A leucine on a helix of macrophage migration inhibitory factor (MIF), from Eubacteriales, offers a greasy foothold beside two glutamates, and a nanobody's CDR2 loop sits over it. All structures and binding outcomes here are computed, not measured.

Target sequence: MPRITVKTNVFLNREKKYRMTLEFKEAIELIPCEKASFVMADFEDEAFMLFGDEAASDPCAAIEVAVIQDAIDKYDKEIFVQVLARMTETVMKYTQIPEDRIFAYYRNSPLWTYKRQDIIGTLVHV

Starting nanobody: EVQLVESGGGLVQAGGSLRLSCVASGITISDRSMAWYRQPPGNERDWVATIARKIALYADSVKGRFTVSRDNAKNTLYLQMNSLEPEDTATYYCWDGWDDIWGQGTLVTVSS

Structure prediction before any mutation:
Amino acid sequence: MPRITVKTNVFLNREKKYRMTLEFKEAIELIPCEKASFVMADFEDEAFMLFGDEAASDPCAAIEVAVIQDAIDKYDKEIFVQVLARMTETVMKYTQIPEDRIFAYYRNSPLWTYKRQDIIGTLVHV
Amino acid sequence: EVQLVESGGGLVQAGGSLRLSCVASGITISDRSMAWYRQPPGNERDWVATIARKIALYADSVKGRFTVSRDNAKNTLYLQMNSLEPEDTATYYCWDGWDDIWGQGTLVTVSS
Repeated sequence: MPRITVKTNVFLNREKKYRMTLEFKEAIELIPCEKASFVMADFEDEAFMLFGDEAASDPCAAIEVAVIQDAIDKYDKEIFVQVLARMTETVMKYTQIPEDRIFAYYRNSPLWTYKRQDIIGTLVHV
Repeated sequence: EVQLVESGGGLVQAGGSLRLSCVASGITISDRSMAWYRQPPGNERDWVATIARKIALYADSVKGRFTVSRDNAKNTLYLQMNSLEPEDTATYYCWDGWDDIWGQGTLVTVSS
């Protein structure tokens, strides 16, 4: 169940956040066993961020995708890399931030619960 | 019961084209991601392409030459292979990553 967090010093209105979430859901469908209906996206825009030696107001962003640890180890790494690349393209499209000022990474989480159930290694029927 | 049946493999000369088909039953391919893998003789299975509802990904080794698509009415997954090279020689499998179901494979041989 992926959770996607975008942190940026750029302003994002509600329409942009909604459209970015739709594109993130499409990218998540490329990961085996992931459902777009379980994507939770959150945005922290207008954040105070410093990157490199540039001024504090220079545009930048970070994209974090929290996934189950076993998914990254089990499936082809190339797929996961290309999914982050698509999410980076989405951020570039809606913020105009240059590619070299965006980081994207997965956050491995070894234990998850949903509906008060442990979901690691087993799908719980809902 | 879920079943995936590949077809369309065969012998083709380098530079040629071939289209593979994967007919699915027991699932609806339009509501999930589907993939093509290949296993060269004596080697492990390698990822080739994945298709979700609106977008597709390709391994770098086939990008620009191969196209994955589907016909939802026929519940069939396709792989169009162009500009074939001898290194493309493999058994090609379709995969339902949702249920972890594989087809039996179809052999593609590319001669120089």

Numbering is sequential along each chain rather than by antibody convention. The leucine is target L30, its neighbours are E26 and E29, and a second helix contributes E78, I79, Q82 and R86. Substitutions are always in the binder, and each mutant is built on the baseline, the best design so far.

The first mutant carries S33V, R53I and L57V. S33 grazes target E29, R53 forms a salt bridge with it, and L57 rests against target L30, I79, Q82 and R86. Once this mutant is adopted, the binder is predicted to bind more loosely. No reliable pose emerges, though losing the salt bridge is a plausible cost.

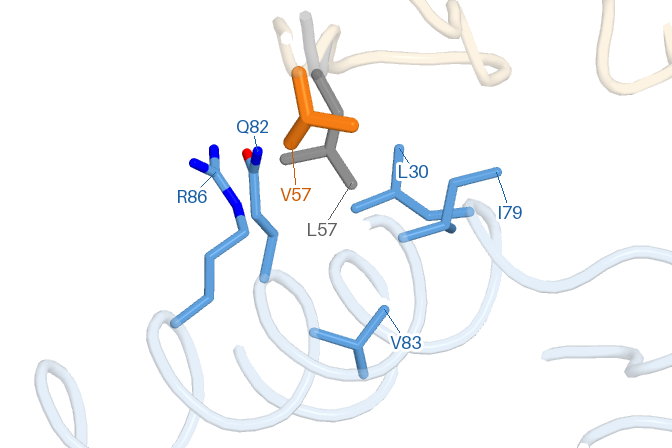
L57V beside target L30, I79, Q82 and R86, with the old side chain gray, the new one orange and target residues blue. These views use one predicted model apiece and draw its polar contacts as dashes; some don't hold up in repeat predictions, and the text doesn't count them.

T50Q and L57Q replace two residues that lie against target L30. Versus the baseline, the pair is predicted to bind far worse. The pose is uncertain, but polar amides may be poor cover for a leucine.

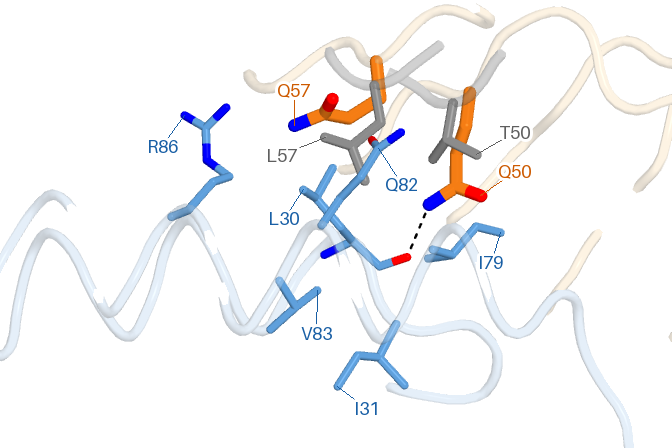
L57Q and T50Q near target L30, I31 and I79.

I55L alters a contact with target E26, L30 and R86, and A59R one that skims target E78. Under these substitutions, predicted affinity moves upward, and both enter the baseline. L55 keeps the same partners, R59 brushes target E78 and Q82, and binder Y37 loses its hydrogen bond to target D76. Leucine may fit better, or arginine may suit the acidic surroundings.

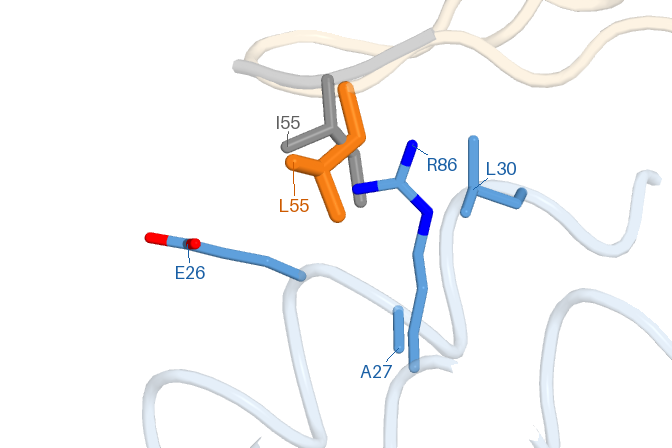
I55L with target E26, A27, L30 and R86.

Next come A52R, L55V and Y58L. A52 sits against target E29 and L30, L55 against E26, L30 and R86, and the Y58 backbone hydrogen-bonds to target Q82. With this mutant adopted, modelled binding is much looser. There is no dependable pose; arginine may crowd a snug position, or valine may fall short.

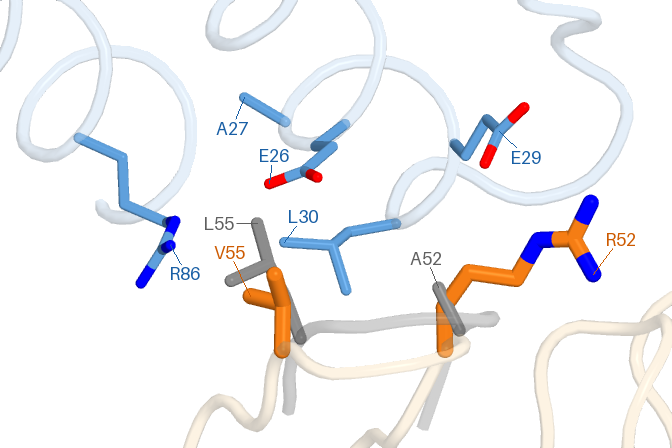
L55V and A52R near target E26, E29 and L30.

A56S, L57A and R59G alter a backbone hydrogen bond to target R86, the broad contact around target L30, and a light touch on E78 and Q82. Versus the baseline, the mutant is expected to bind about equally well and is set aside. S56 keeps the backbone bond, while A57 retains only L30. New contacts may compensate: binder A35 meets target P32, W47 reaches Q82, and T50 hydrogen-bonds to the L30 backbone.

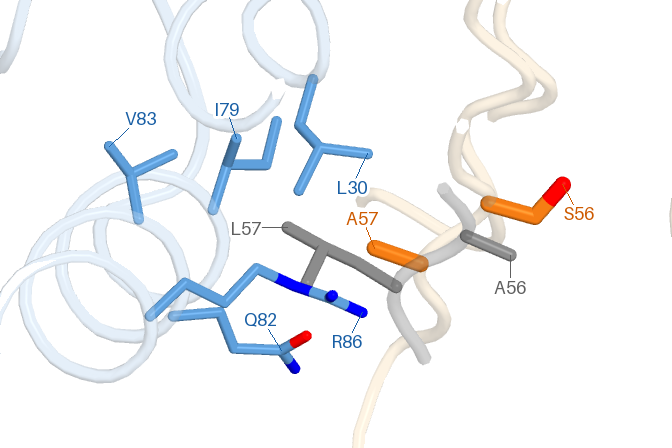
L57A and A56S near target L30, Q82 and R86.

I29L changes a CDR1 residue with no lasting target contact, while R53K and K54D change the salt-bridge partners of target E29 and E26. Under these substitutions, computed affinity falls. None of the new residues holds a steady contact. Lysine may not reproduce arginine's geometry, and aspartate is probably repelled by the glutamates.

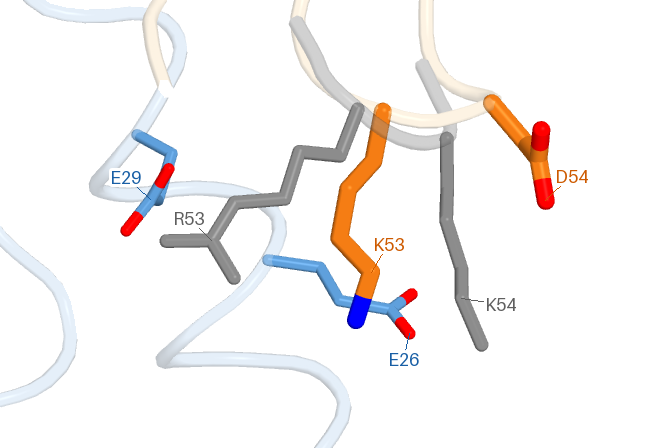
R53K and K54D with target E26 and E29.

L55K and L57I change two leucines lying against target L30 and R86, and Y58F changes the residue whose backbone binds target Q82. Once the mutant is adopted, predicted binding is far looser. F58 keeps its bond, I57 loses R86, and K55 loses target E26 while placing a positive charge near R86. That repulsion is a likely contributor.

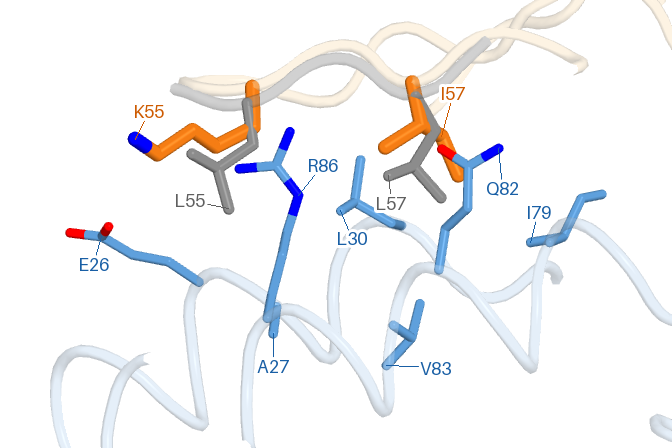
L57I and L55K near target E26, L30, I79 and R86.

A52P and L57Q alter residues touching target L30, and D100L alters a CDR3 residue without a steady partner. Versus the baseline, this mutant is predicted to bind much worse. No pose can be trusted, but proline could distort CDR2, and glutamine again brings polarity to a greasy patch.

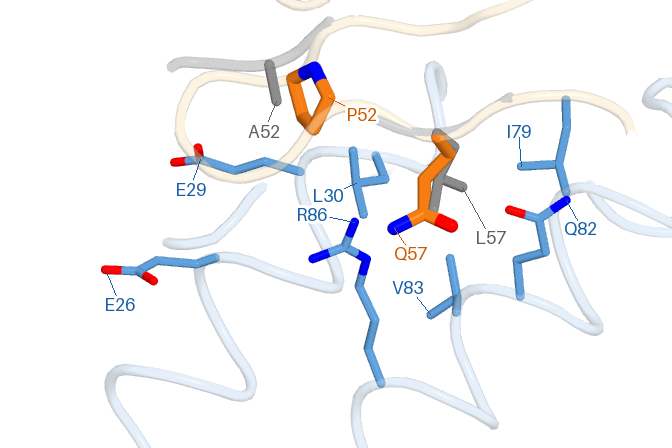
L57Q and A52P, overlaid on the baseline pose, near target E29, L30 and I79.

A56M and Y58S change residues whose backbones bind target R86 and Q82, and L57I changes the leucine between them. Under these substitutions, modelled affinity rises, and the mutant becomes the baseline. M56 gives up the R86 bond and grazes target L30, I57 covers L30, I79 and Q82, S58 keeps its bond, and L55 gains target A27. The loop may seat better, though no single substitution can be credited.

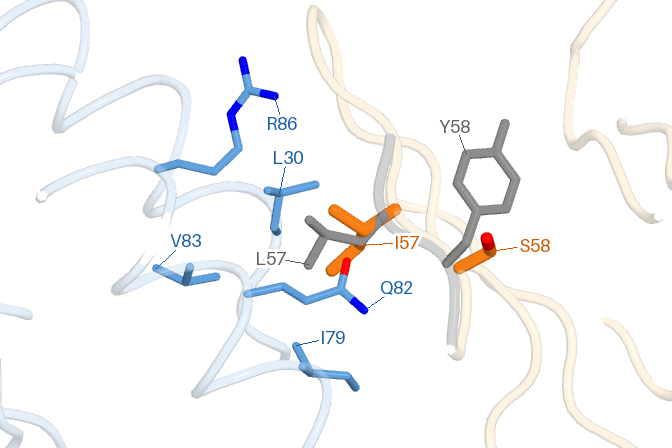
L57I and Y58S near target L30, I79 and Q82.

L55F replaces the leucine against target E26, A27, L30 and R86, and R59F the arginine skimming D76, E78 and Q82. With this mutant adopted, the binder is expected to hold far more loosely. F55 keeps the same partners, but binder D60 loses its backbone bond and packing with target E78. The rings may displace the loop, and F59 offers no charge to the nearby acids.

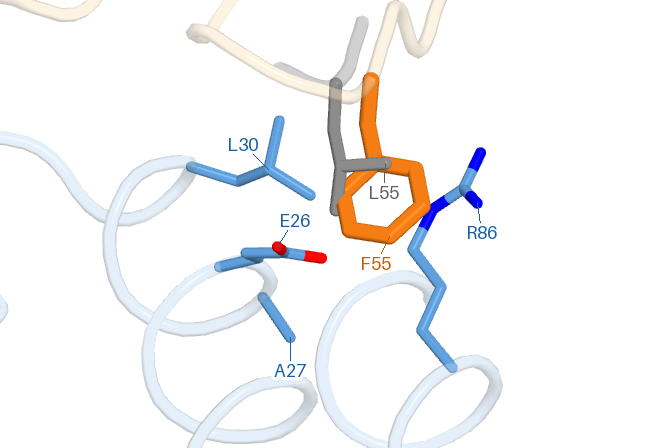
L55F with target E26, A27, L30 and R86.

K54A removes the salt-bridge partner of target E26, I57A shortens a contact with L30, I79 and Q82, and S58Y restores tyrosine at the backbone bond to Q82. Versus the baseline, predicted binding is about equal, so nothing is kept. A54 still touches E26, Y58 keeps the bond, and A57 holds only L30. Binder W47 again reaches target Q82 and T50 bonds to the L30 backbone, perhaps offsetting the losses.

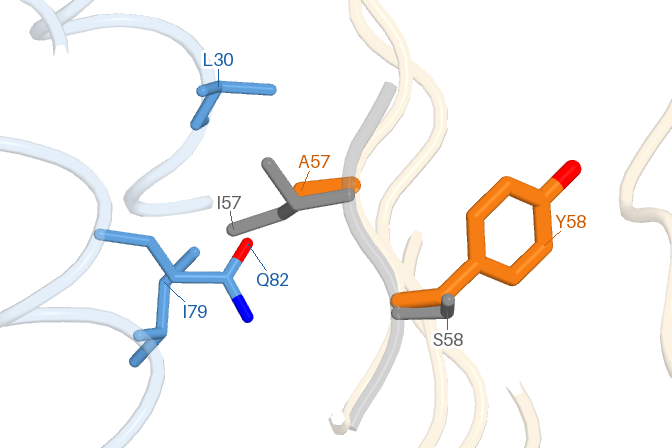
I57A and S58Y with target L30, I79 and Q82.

The next mutant has S33G, A52G and D99E. S33 hydrogen-bonds to the backbone of target E29, A52 rests on that residue, and D99 has no steady partner. Under these substitutions, computed affinity moves downward. Both glycines only brush E29, and E99 finds no partner either. Although binder R53 gains a backbone bond to E29, the glycines probably leave the fit looser.

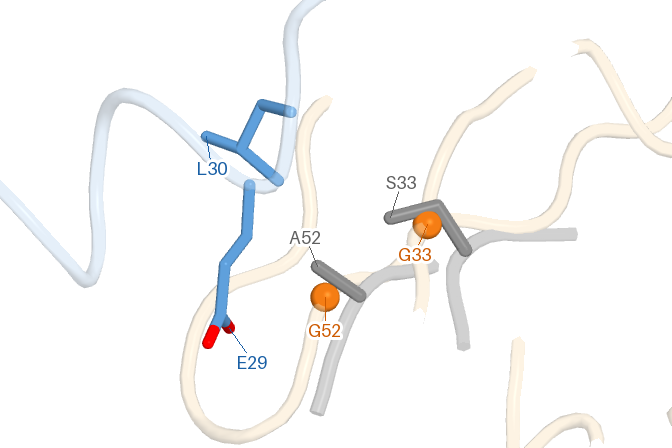
A52G and S33G with target E29 and L30.

T50S trims a contact with target L30, and W98E replaces a ring lying against target K35. Once the mutant is adopted, predicted binding weakens. S50 just skims L30 and I79, while E98 forms a salt bridge with K35. An exposed charge pair may not repay the lost nonpolar contact.

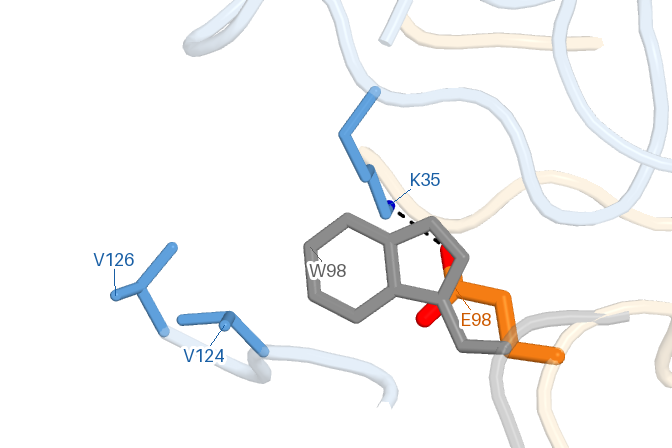
W98E with target K35, V124 and V126.

R53Y and K54Q replace the salt-bridge partners of target E29 and E26, and L55W enlarges the leucine against E26, A27, L30 and R86. Versus the baseline, the mutant is modelled to bind worse. Y53 lies against both glutamates, Q54 and W55 hydrogen-bond to E26, and W55 lacks the A27 contact. Neutral contacts seem a poor trade for the charge pairs.

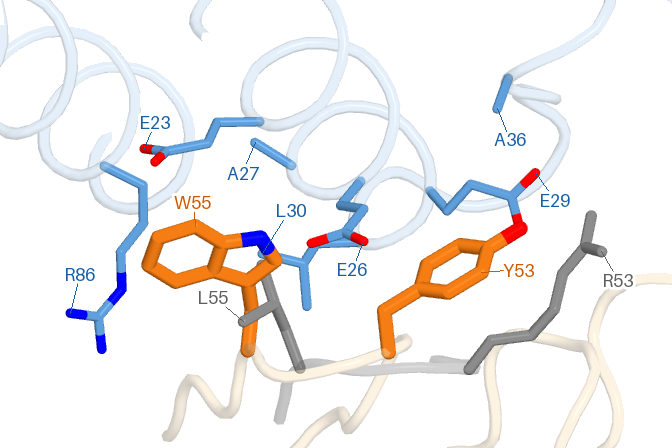
L55W and R53Y near target E26, E29, L30 and R86.

A52Y enlarges the alanine against target E29, and W98E again replaces the ring beside target K35. Under this pair, expected affinity drops. E98 bridges to K35, and Y52 spreads over target E26, E29 and L30. Binder R53 switches from E29 to E26 and K54 loses E26, suggesting that the tyrosine displaces its neighbours.

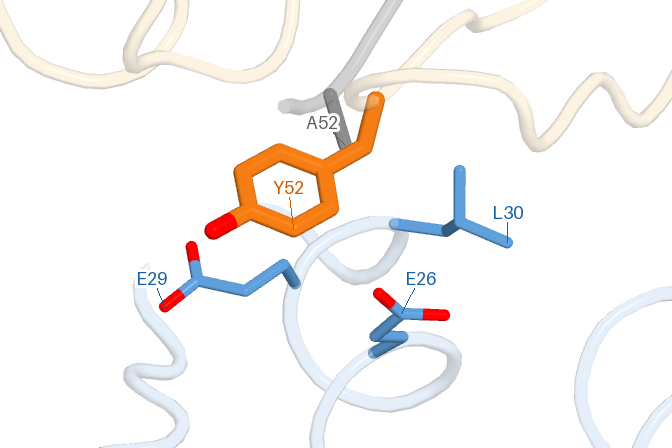
A52Y with target E26, E29 and L30.

I57R, R59Q and G97L alter the contact with target L30, I79 and Q82, a light touch near D76 and E78, and a glycine grazing target C33. With this mutant adopted, predicted binding is much looser. No convincing pose appears, but arginine at 57 would bring charge into a largely nonpolar patch.

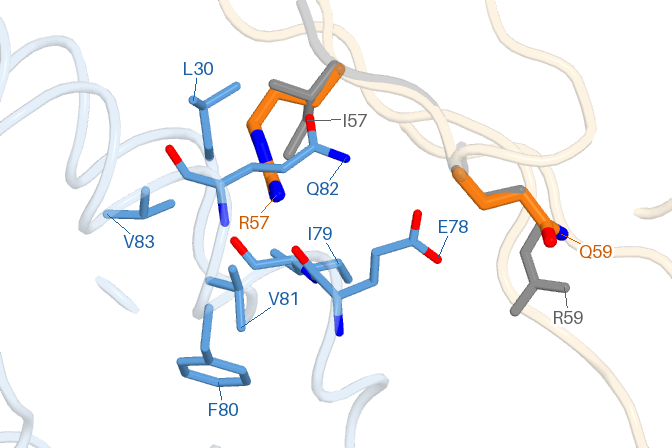
I57R and R59Q, overlaid on the baseline pose, near target L30, E78, I79 and Q82.

I57A and S58Y revisit the contact with target L30, I79 and Q82 and the backbone bond to Q82, now with W95L, which replaces a CDR3 ring against target P32 and Y75. Versus the baseline, the mutant is predicted to bind better, and it takes over. A57 keeps L30, Y58 its bond and L95 only Y75. Binder W47 gains target Q82 and a backbone bond to D76, and R59 settles against E78, while L55 loses A27 and R86. Smaller side chains may let the framework approach. The earlier mutant with I57A and S58Y also carried K54A, so the effect of W95L is not isolated.

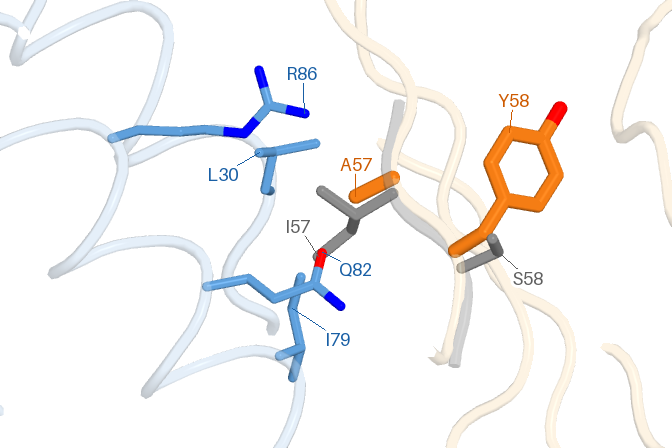
I57A and S58Y with target L30, I79, Q82 and R86.

S33D and R53N change the backbone-binding serine and the salt-bridging arginine at target E29, and A57G strips the methyl against target L30. Under these substitutions, computed affinity falls sharply. D33 puts a like charge beside E29, N53 offers only a hydrogen bond, G57 just grazes L30 and R86, and binder K54 stops resting on target E26. Repulsion and lost packing probably add up.

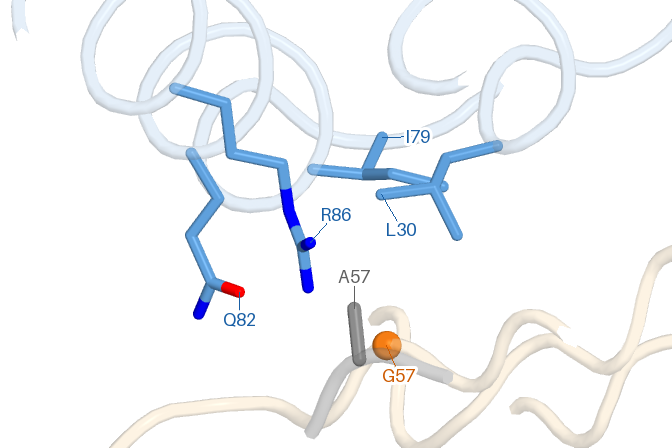
A57G with target L30, I79, Q82 and R86.

The best design overall carries I55L, A56M, L57A, A59R and W95L, with Y58 restored. It is predicted to bind far better than the start, with a confidently modelled interface.

Final nanobody: EVQLVESGGGLVQAGGSLRLSCVASGITISDRSMAWYRQPPGNERDWVATIARKLMAYRDSVKGRFTVSRDNAKNTLYLQMNSLEPEDTATYYCLDGWDDIWGQGTLVTVSS

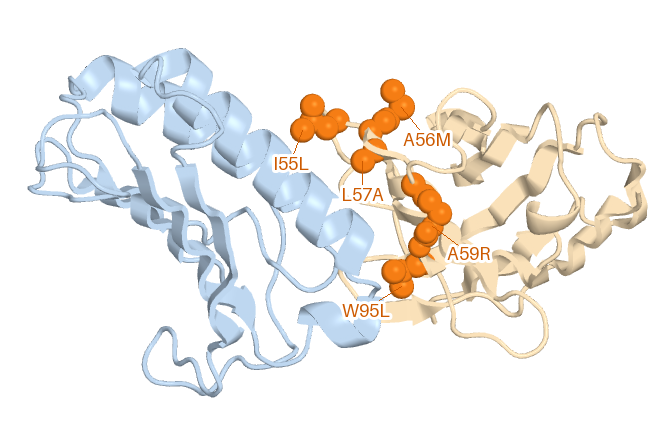
The final complex, with the target pale blue, the binder pale orange and side chains that differ from the start as orange spheres.

The predictions favor a CDR2 that covers target L30 with modest side chains: threonine at 50, leucine at 55, and alanine or a larger aliphatic residue at 57. Target E26 and E29 suit R53 and K54, supported by small S33 and A52. Binder R59 pairs with target D76 and E78 in the final model, with W47 lying across D76, E78, I79 and Q82. Position 58 binds Q82 through its backbone and accepts tyrosine or serine, while L95, Y37 and W102 surround target Y75.

Because substitutions come in groups, the cautions are inferences. The predictions disfavor acids facing target E26 and E29, lysine at 55 beside R86, bulk at 52, aromatic rings at 55, polar or charged residues at 57, and glutamate in place of W98.